# Substitutions in an antibody Fv designed against a carboxymuconolactone decarboxylase-like protein

The target was a bacterial carboxymuconolactone decarboxylase-like domain-containing protein.

Target sequence: MKLAEVAPEYYKAWFEAEKAIRRGPLNPVVRELVKIRASQINGCVYCIDLHTTDARLAGETEKRIYQLDAWRESALYDDTERAALAYAEAVTKLGEHGVSDEIWAEVEKHFDEGARAGLVAVTAMINLWNRIGVPLRMQPEVG

Starting Fv, with heavy (H:) and light (L:) chains each numbered sequentially: VH: QVQLQQPGAELVKPGASVKLSCKASGYDSNRYYIHWVKQRPGHGLEWIGEIFLAFGLTNYNEKIQKKATLTADKSSSTAFMQLSSLTSEDSAVYYCARSDQSDALDVWGAGTTVTVSS VL: DILLTQSPAILSVSPGERVSFSCRASQSKSIPYHWYQQRTNGSPRLLIKYAKTRSSGIPSRFSGSGSGTDFTLSINSVESEDIANYYCQQASFDTITFGSGTKLEIK

Structure prediction before any mutation:
Amino acid sequence: MKLAEVAPEYYKAWFEAEKAIRRGPLNPVVRELVKIRASQINGCVYCIDLHTTDARLAGETEKRIYQLDAWRESALYDDTERAALAYAEAVTKLGEHGVSDEIWAEVEKHFDEGARAGLVAVTAMINLWNRIGVPLRMQPEVG
Amino acid sequence: QVQLQQPGAELVKPGASVKLSCKASGYDSNRYYIHWVKQRPGHGLEWIGEIFLAFGLTNYNEKIQKKATLTADKSSSTAFMQLSSLTSEDSAVYYCARSDQSDALDVWGAGTTVTVSS
Amino acid sequence: DILLTQSPAILSVSPGERVSFSCRASQSKSIPYHWYQQRTNGSPRLLIKYAKTRSSGIPSRFSGSGSGTDFTLSINSVESEDIANYYCQQASFDTITFGSGTKLEIK
């Protein structure tokens, strides 16, 4: 099933939400890292291809992209990026304890109110896209 | 190669309408916005609006008098801007330009010069 | 409403000099600035996106910097081909805004 063709109204609404997040105050480097990391965890090949492409267009390096799965061990990410990645992983997995007060405190330390709202929104939104792309077996375009 | 093709010139009479085209080639136009930008002689750049070709989603500059209607034909990868009720103040070069998720306009057409005269 | 103020309106410098273009936003609620060059009778050309990332094919003498509401485009050694108008751009939720422009002239 090609959801965008069957029900374009859902996609239209979701793209408007995406535009609002994109044009908000969250740092676009952080935004793209969160999208890639969530997509890796959820195994969405379409979203991984799309968002690694977008990250490169925003100036991201190959080393930071391919080390992202091991960001805790890597020295390539600053404390602000680490706070966002920890948040994104917790939201994506939503385990027994959800998002800990400790993770949220690091978010508050590094992001002002507007940027925090952006981080919350982008993390939820990428998980929505992953939950569309994976069940529908969406593939990156060849070429 | 990535290109946006625009006709070079249009001559129109006051009060008439004109429909400007912008044909995309060399890339998957369904992933990109097409923007329209007006430039009067001796003036800067004025954003008119944007359209996402895949779904015909439009957004217009609310700070200027609405003269434009944006449409798209996704099968031909072509965006259109219809300008209505033309006056001499609408004489300008009208550019189309592409953006992706960065909102930077990375590819521009050569522009269509619209001349409104009796 | 975001206003982009570019100053000065005209920069006049000698070949080989360093020049800086200023762009100031009235608010910082949008994505970072992009910069464009437009030569006489030409289409605009993207120079810098996300404040500091050079677009493909842009010479290394062009650089961008800044954060918040204040952004700068620099040419570290001006060449005669750099004569043009320069525009900054930002996006808000419902609009794309261009700065008023700065014209670069060579003495």

All structures and binding changes described here were predicted by computation, and none was observed in an experiment.

1. The first round combined H:D28T in CDR-H1 with H:F52L and H:G56D in CDR-H2, and predicted affinity rose. H:Asp28 had lain near the target's Glu141, and threonine probably relieved that repulsion. H:Leu52 kept the phenylalanine's contact with target Phe15, while position 56 made no steady contact before or after. H:Arg31 also gained a salt bridge to target Asp54. No substitution could be credited alone, and all three entered the incumbent, the best design so far.

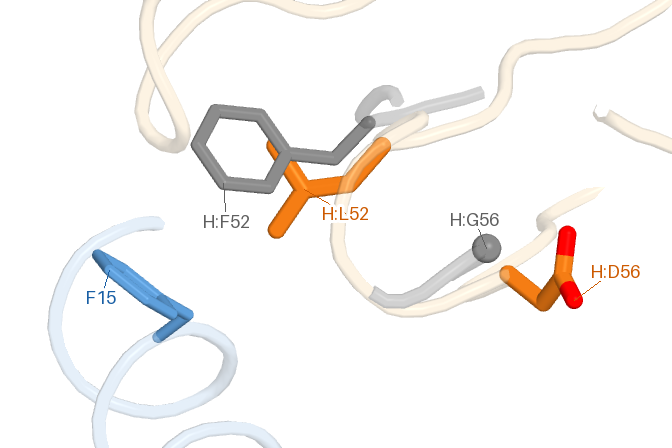
H:F52L and H:G56D are shown with target Phe15, with old side chains in gray, new ones in orange and target residues in blue. The close-ups each come from a single predicted structure, whose polar contacts are dashed; the text follows the consensus of the predictions, so the two can differ.

2. With H:Y33W in CDR-H1 and H:D103I in CDR-H3, predicted affinity fell sharply. The tryptophan rested against target Lys19, which the tyrosine had only grazed. Isoleucine still lay against target Arg22 and Arg23, but could not replace the aspartate's salt bridges to them. Leaving those charges without this partner was a likely cost, although the tryptophan may have contributed. Both substitutions were discarded.

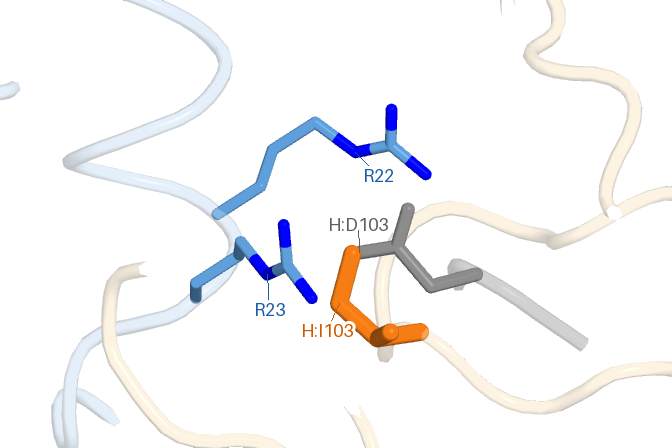
H:D103I is shown with target Arg22 and Arg23.

3. L:P32N, in CDR-L1, raised predicted affinity. The proline had no steady contact in the incumbent, and the asparagine only brushed target Arg22 and Arg23, while L:Phe93 gained a backbone hydrogen bond to target Lys19. A polar, less constrained residue may have let the light chain settle better against this charged patch. The substitution was carried forward.

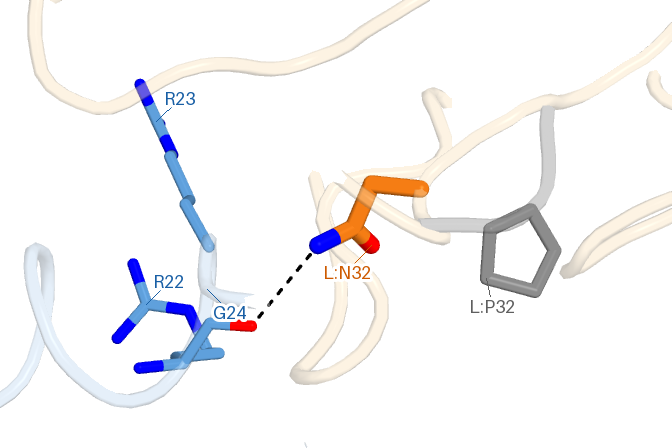
L:P32N is shown near target Arg22, Arg23 and Gly24, with the old binder laid onto the new pose.

4. Predicted affinity fell when L:I31V in CDR-L1 was paired with L:Y50R in CDR-L2. Valine still met target Pro25, and arginine still met target Pro28, but H:Gln101 lost its packing against target Arg22. The smaller valine may have covered less surface, or the new positive charge may have been unwelcome near the target's Arg31. The contacts did not settle the matter, and the incumbent stood.

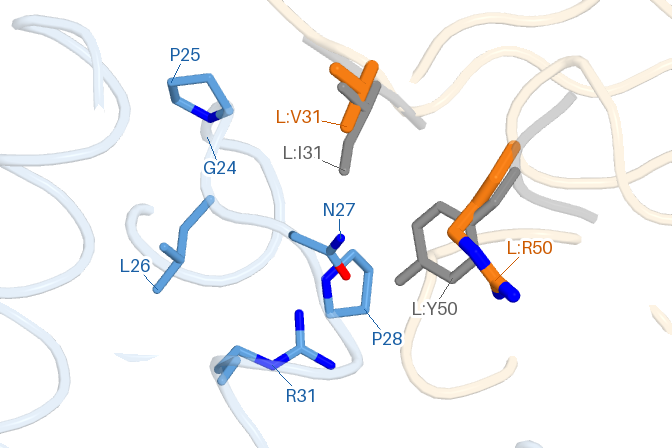
L:I31V and L:Y50R are shown with the target's Gly24 to Pro28 stretch and its Arg31.

5. The next round brought together H:R31G, H:Y33D and H:D103E, and predicted affinity fell steeply. Glutamate preserved the salt bridges to target Arg22 and Arg23, and H:Asp33 added one to target Lys19. Glycine, however, gave up H:Arg31's packing against target Phe15 and Leu50 and its salt bridge to Asp54, making only a backbone hydrogen bond to Arg22. The added charge pair apparently could not offset the losses, and none of the three was kept.

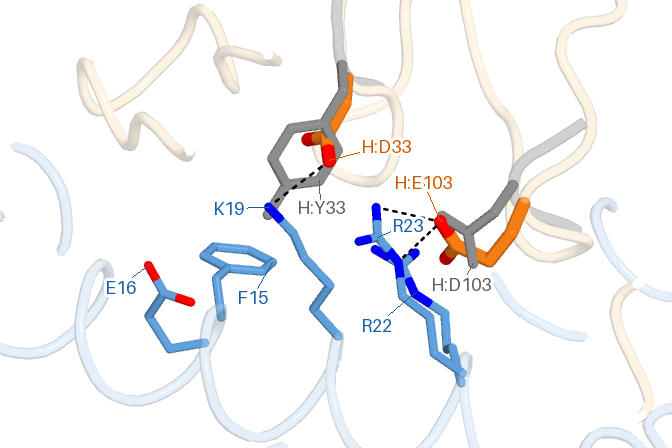
H:D103E and H:Y33D are shown with target Phe15, Glu16, Lys19, Arg22 and Arg23.

6. L:F93Y, in CDR-L3, left predicted affinity about the same. Either ring lay against target Lys19 and Ala20. Tyrosine added a hydrogen bond to target Glu16, but the position's backbone hydrogen bonds to Lys19 and Arg23 disappeared. The exchange seemed roughly even, and phenylalanine stayed.

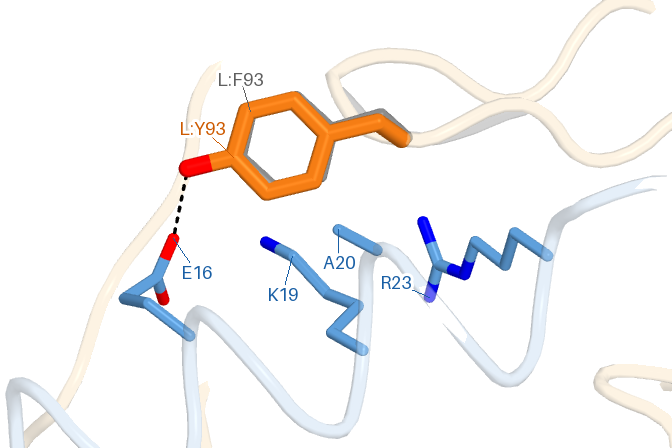
L:F93Y is shown with target Glu16, Lys19, Ala20 and Arg23.

7. On its own, H:D103S lowered predicted affinity. The short, neutral serine hardly reached target Arg23 and made no salt bridge to it or to Arg22. L:Ala91 and L:Ser92 also lost their contacts with Arg23. This isolated substitution suggested that the aspartate both balanced the arginines' charge and held Arg23 in place for the light chain. Aspartate was retained.

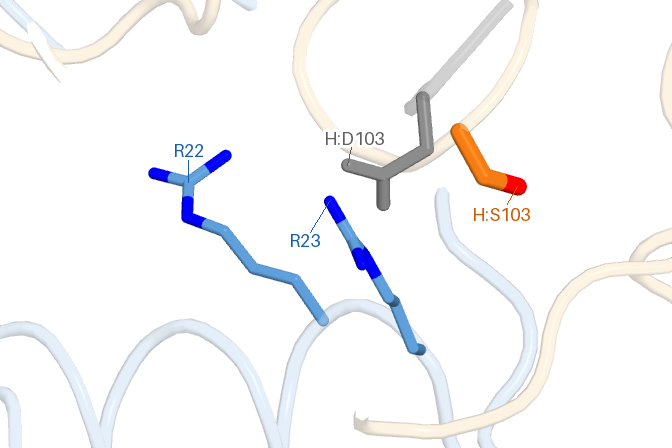
H:D103S is shown with target Arg22 and Arg23.

8. Predicted affinity rose with L:I31Y in CDR-L1 and L:T53V in CDR-L2. Where isoleucine had met only Pro25, tyrosine spread along the target loop from Pro25 through Leu26 and Asn27 to Pro28. Valine reached target Ala58 and Gly59, where threonine had made no steady contact. L:Tyr50 also gained a hydrogen bond to target Arg31, and L:Lys49 one to the backbone of target Leu57. Broader coverage of this largely nonpolar surface plausibly explained the gain, and both substitutions joined the incumbent.

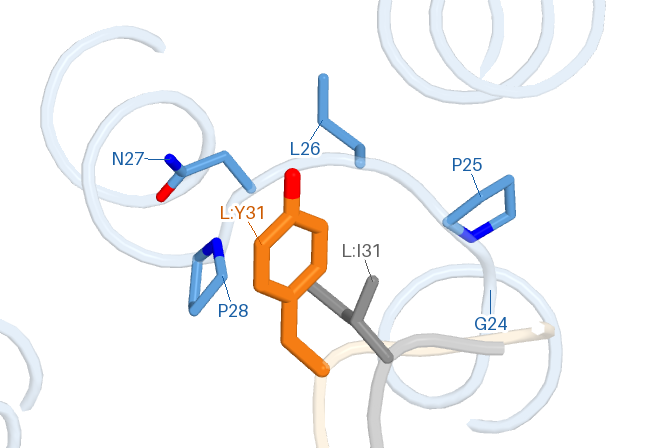
L:I31Y is shown with target residues Gly24 to Pro28.

9. L:Y31K made no appreciable difference to predicted affinity. Lysine no longer lay against target Leu26 and Asn27, but it still spanned Pro25 and Pro28, presumably with the hydrocarbon part of its side chain. Reaching the prolines may therefore have mattered more than having a ring. Tyrosine remained in place.

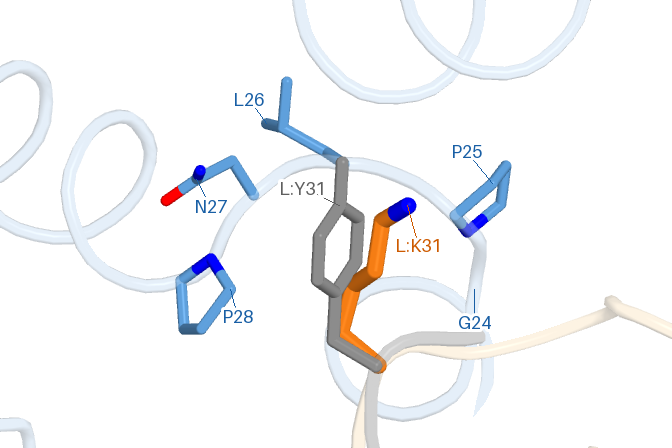
L:Y31K is shown with target residues Gly24 to Pro28.

10. Together, the CDR-H2 substitutions H:E50V and H:N59Y reduced predicted affinity. Valine lost the glutamate's salt bridges to target Lys19 and Arg23 and made no steady contact of its own. Tyrosine lay against target Glu16 and Lys19, going beyond the asparagine's light touch on Lys19, but H:Phe55 slipped away from target Pro8 and Lys12. The added packing seemed a poor trade for the charge pairs, and the incumbent was unchanged.

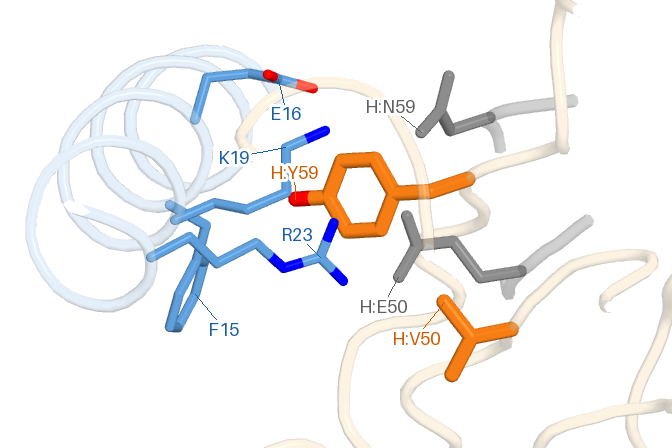
H:N59Y and H:E50V are shown with target Phe15, Glu16, Lys19 and Arg23.

11. Predicted affinity held level with L:Y50L. Leucine covered target Pro28 and Ala58 as tyrosine had, though it could not hydrogen-bond to target Arg31. H:Gln101 gained a backbone hydrogen bond to that arginine, which may have compensated. Nonpolar bulk appeared sufficient here, but with no gain the tyrosine was kept.

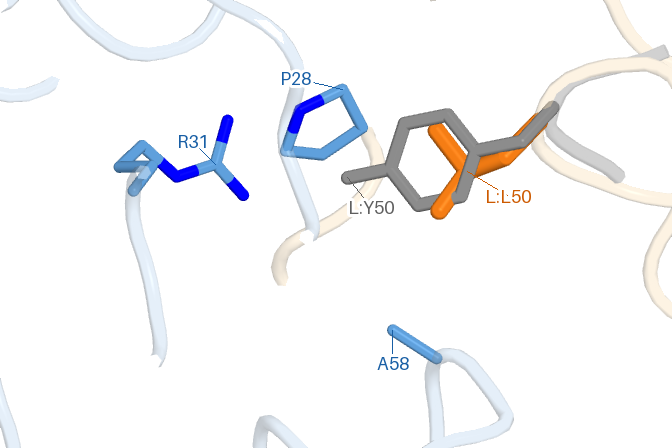
L:Y50L is shown with target Pro28, Arg31 and Ala58.

12. Three conservative substitutions, H:L52M, L:K29R and L:T95S, left predicted affinity essentially unchanged. Methionine took over leucine's contact with target Phe15. In CDR-L1, arginine skimmed target Arg23 to Pro25 as lysine had, and position 95 in CDR-L3 remained without a steady contact. Each replacement did much the same job as its predecessor, and none was adopted.

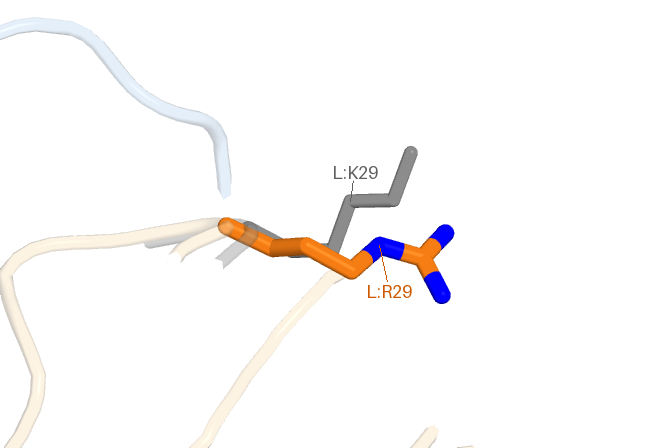
L:K29R is shown, with no target residue close enough to be drawn.

13. H:N30L, H:F55Y and L:N32L were tried together, and predicted affinity fell. H:Leu30 lost the asparagine's faint contact with target Phe15. In CDR-H2, H:Tyr55 kept the phenylalanine's contacts with target Pro8, Tyr11, Lys12 and Phe15 and added a backbone hydrogen bond to Lys12, but lost Ala4. L:Leu32 leaned on target Arg23, giving up the hydrogen bond that asparagine by then made to the backbone of Arg22. The salt bridge from H:Arg31 to target Asp54 also broke. Any of these losses could have contributed, and the set was dropped.

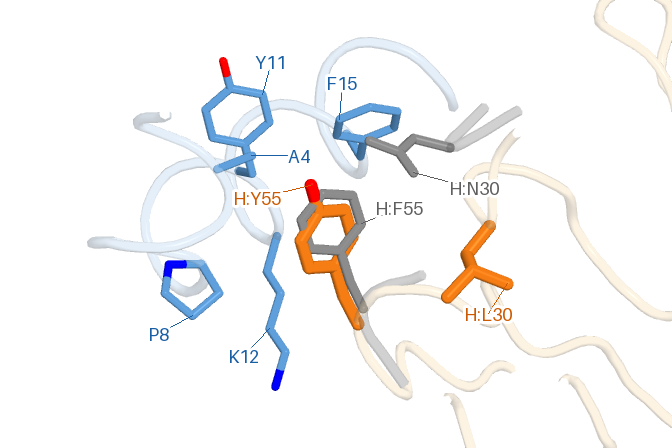
H:F55Y and H:N30L are shown with target Ala4, Pro8, Tyr11, Lys12 and Phe15.

14. L:S30M, in CDR-L1, had little effect on predicted affinity. Serine had only grazed target Arg23, Gly24 and Pro25, and the longer methionine found no steady partner. The position seemed to lie at the rim of the interface, and serine stayed.

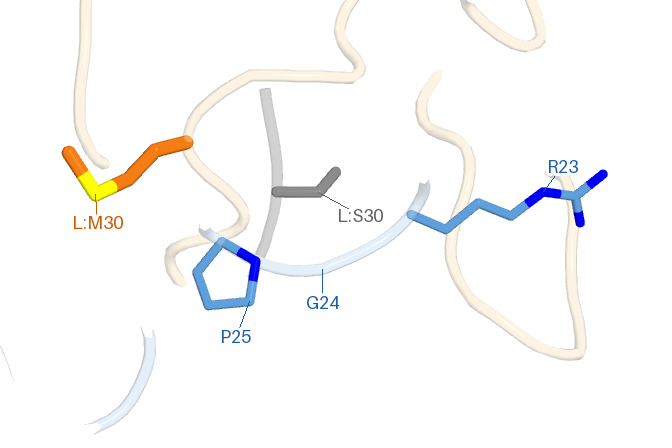
L:S30M is shown with target Arg23, Gly24 and Pro25.

15. A large fall in predicted affinity followed H:D103W with L:Y50G. The variant could not be placed reliably on the target, so its contacts were unknown. Tryptophan removed the charge that had paired with target Arg22 and Arg23, and glycine removed the side chain that had covered target Pro28 and Ala58. Weakening both sites at once may have been too much, and the incumbent stood.

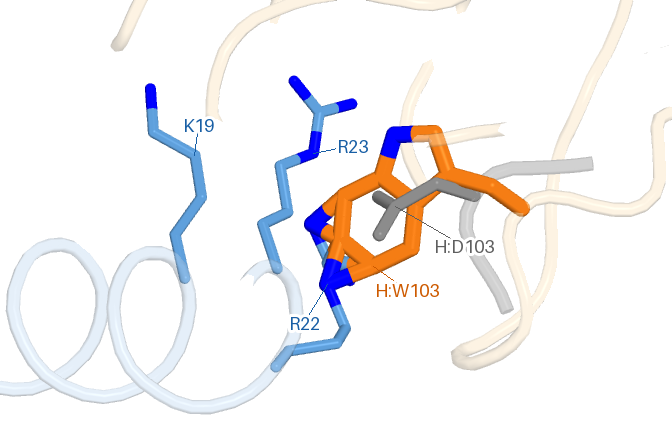
H:D103W is shown with target Lys19, Arg22 and Arg23.

16. When H:E50F, H:N59D and L:Y31R were combined, predicted affinity fell by a wide margin. H:Phe50 abandoned the salt bridges to target Lys19 and Arg23, which H:Asp59 took over. It instead met target Phe15, from which H:Arg31 and H:Leu52 lost contact. L:Arg31 still spanned target Pro25 and Pro28 and hydrogen-bonded to the Pro25 backbone. Since lysine had been tolerated at that position, rearrangement around Phe15 seemed the likelier cause, though it was not isolated. All three were discarded.

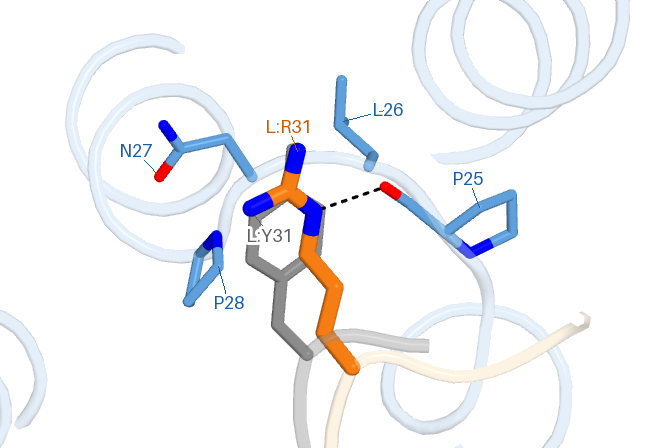
L:Y31R is shown with target Pro25, Leu26, Asn27 and Pro28.

17. With H:Y27I in CDR-H1 and L:S30Y, predicted affinity stayed about level. Isoleucine lost the tyrosine's hydrogen bond and packing with target Glu141, while L:Tyr30 settled against target Gly24 and Pro25, which serine had only brushed. Either the effects cancelled or both were small, and neither substitution was kept.

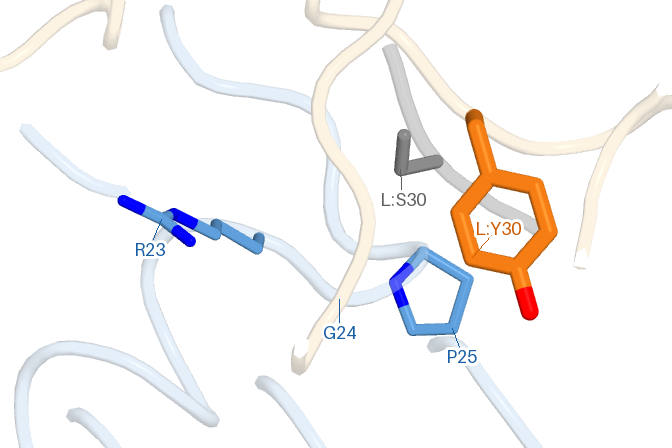
L:S30Y is shown with target Arg23, Gly24 and Pro25.

The best design was the incumbent from round 8, carrying H:D28T, H:F52L, H:G56D, L:I31Y, L:P32N and L:T53V. Its predicted affinity was far above that of the starting Fv, and its interface was modelled with confidence.

Final sequences: VH: QVQLQQPGAELVKPGASVKLSCKASGYTSNRYYIHWVKQRPGHGLEWIGEILLAFDLTNYNEKIQKKATLTADKSSSTAFMQLSSLTSEDSAVYYCARSDQSDALDVWGAGTTVTVSS VL: DILLTQSPAILSVSPGERVSFSCRASQSKSYNYHWYQQRTNGSPRLLIKYAKVRSSGIPSRFSGSGSGTDFTLSINSVESEDIANYYCQQASFDTITFGSGTKLEIK

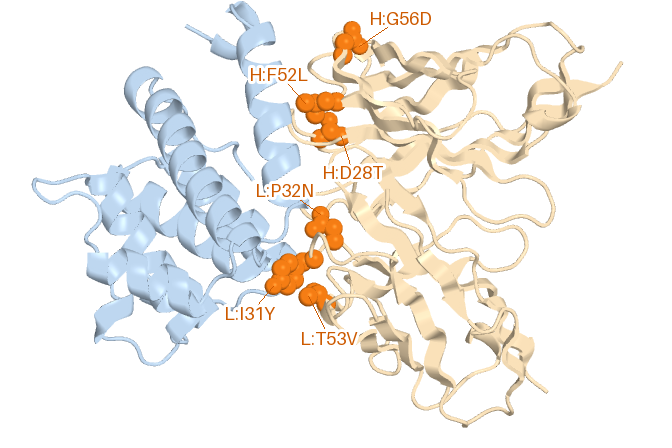
The whole final complex is shown with the target in pale blue, the binder in pale orange and side chains that differ from the start as orange spheres.

Against this target, the predictions favored acidic side chains facing the basic cluster: H:Asp103 for Arg22 and Arg23, and H:Glu50 for Lys19 and Arg23. The evidence was clearest for H:Asp103, which was tested alone. Beside the cluster, they favored the small, polar L:Asn32 and an aromatic ring at L:93 over target Lys19 and Ala20.

On the heavy-chain flank, the favored arrangement placed H:Phe55 across target Ala4 to Phe15, leucine or methionine at H:52 against Phe15, and H:Arg31 against Phe15 and Leu50 while paired with Asp54. On the light-chain flank, it used tyrosine or lysine at L:31 to span target Pro25 and Pro28, tyrosine or leucine at L:50 over Pro28 and Ala58, and valine at L:53 against Ala58 and Gly59.

The predictions argued against removing the charge at H:103. More tentatively, because these changes came in combinations, they disfavored a hydrophobic residue at H:50, glycine at H:31, tryptophan or aspartate at H:33, arginine or glycine at L:50, and an acid at H:28 beside target Glu141. Extra contacts at the rim brought no predicted gain, and new salt bridges did not rescue designs that disturbed the packing around Phe15.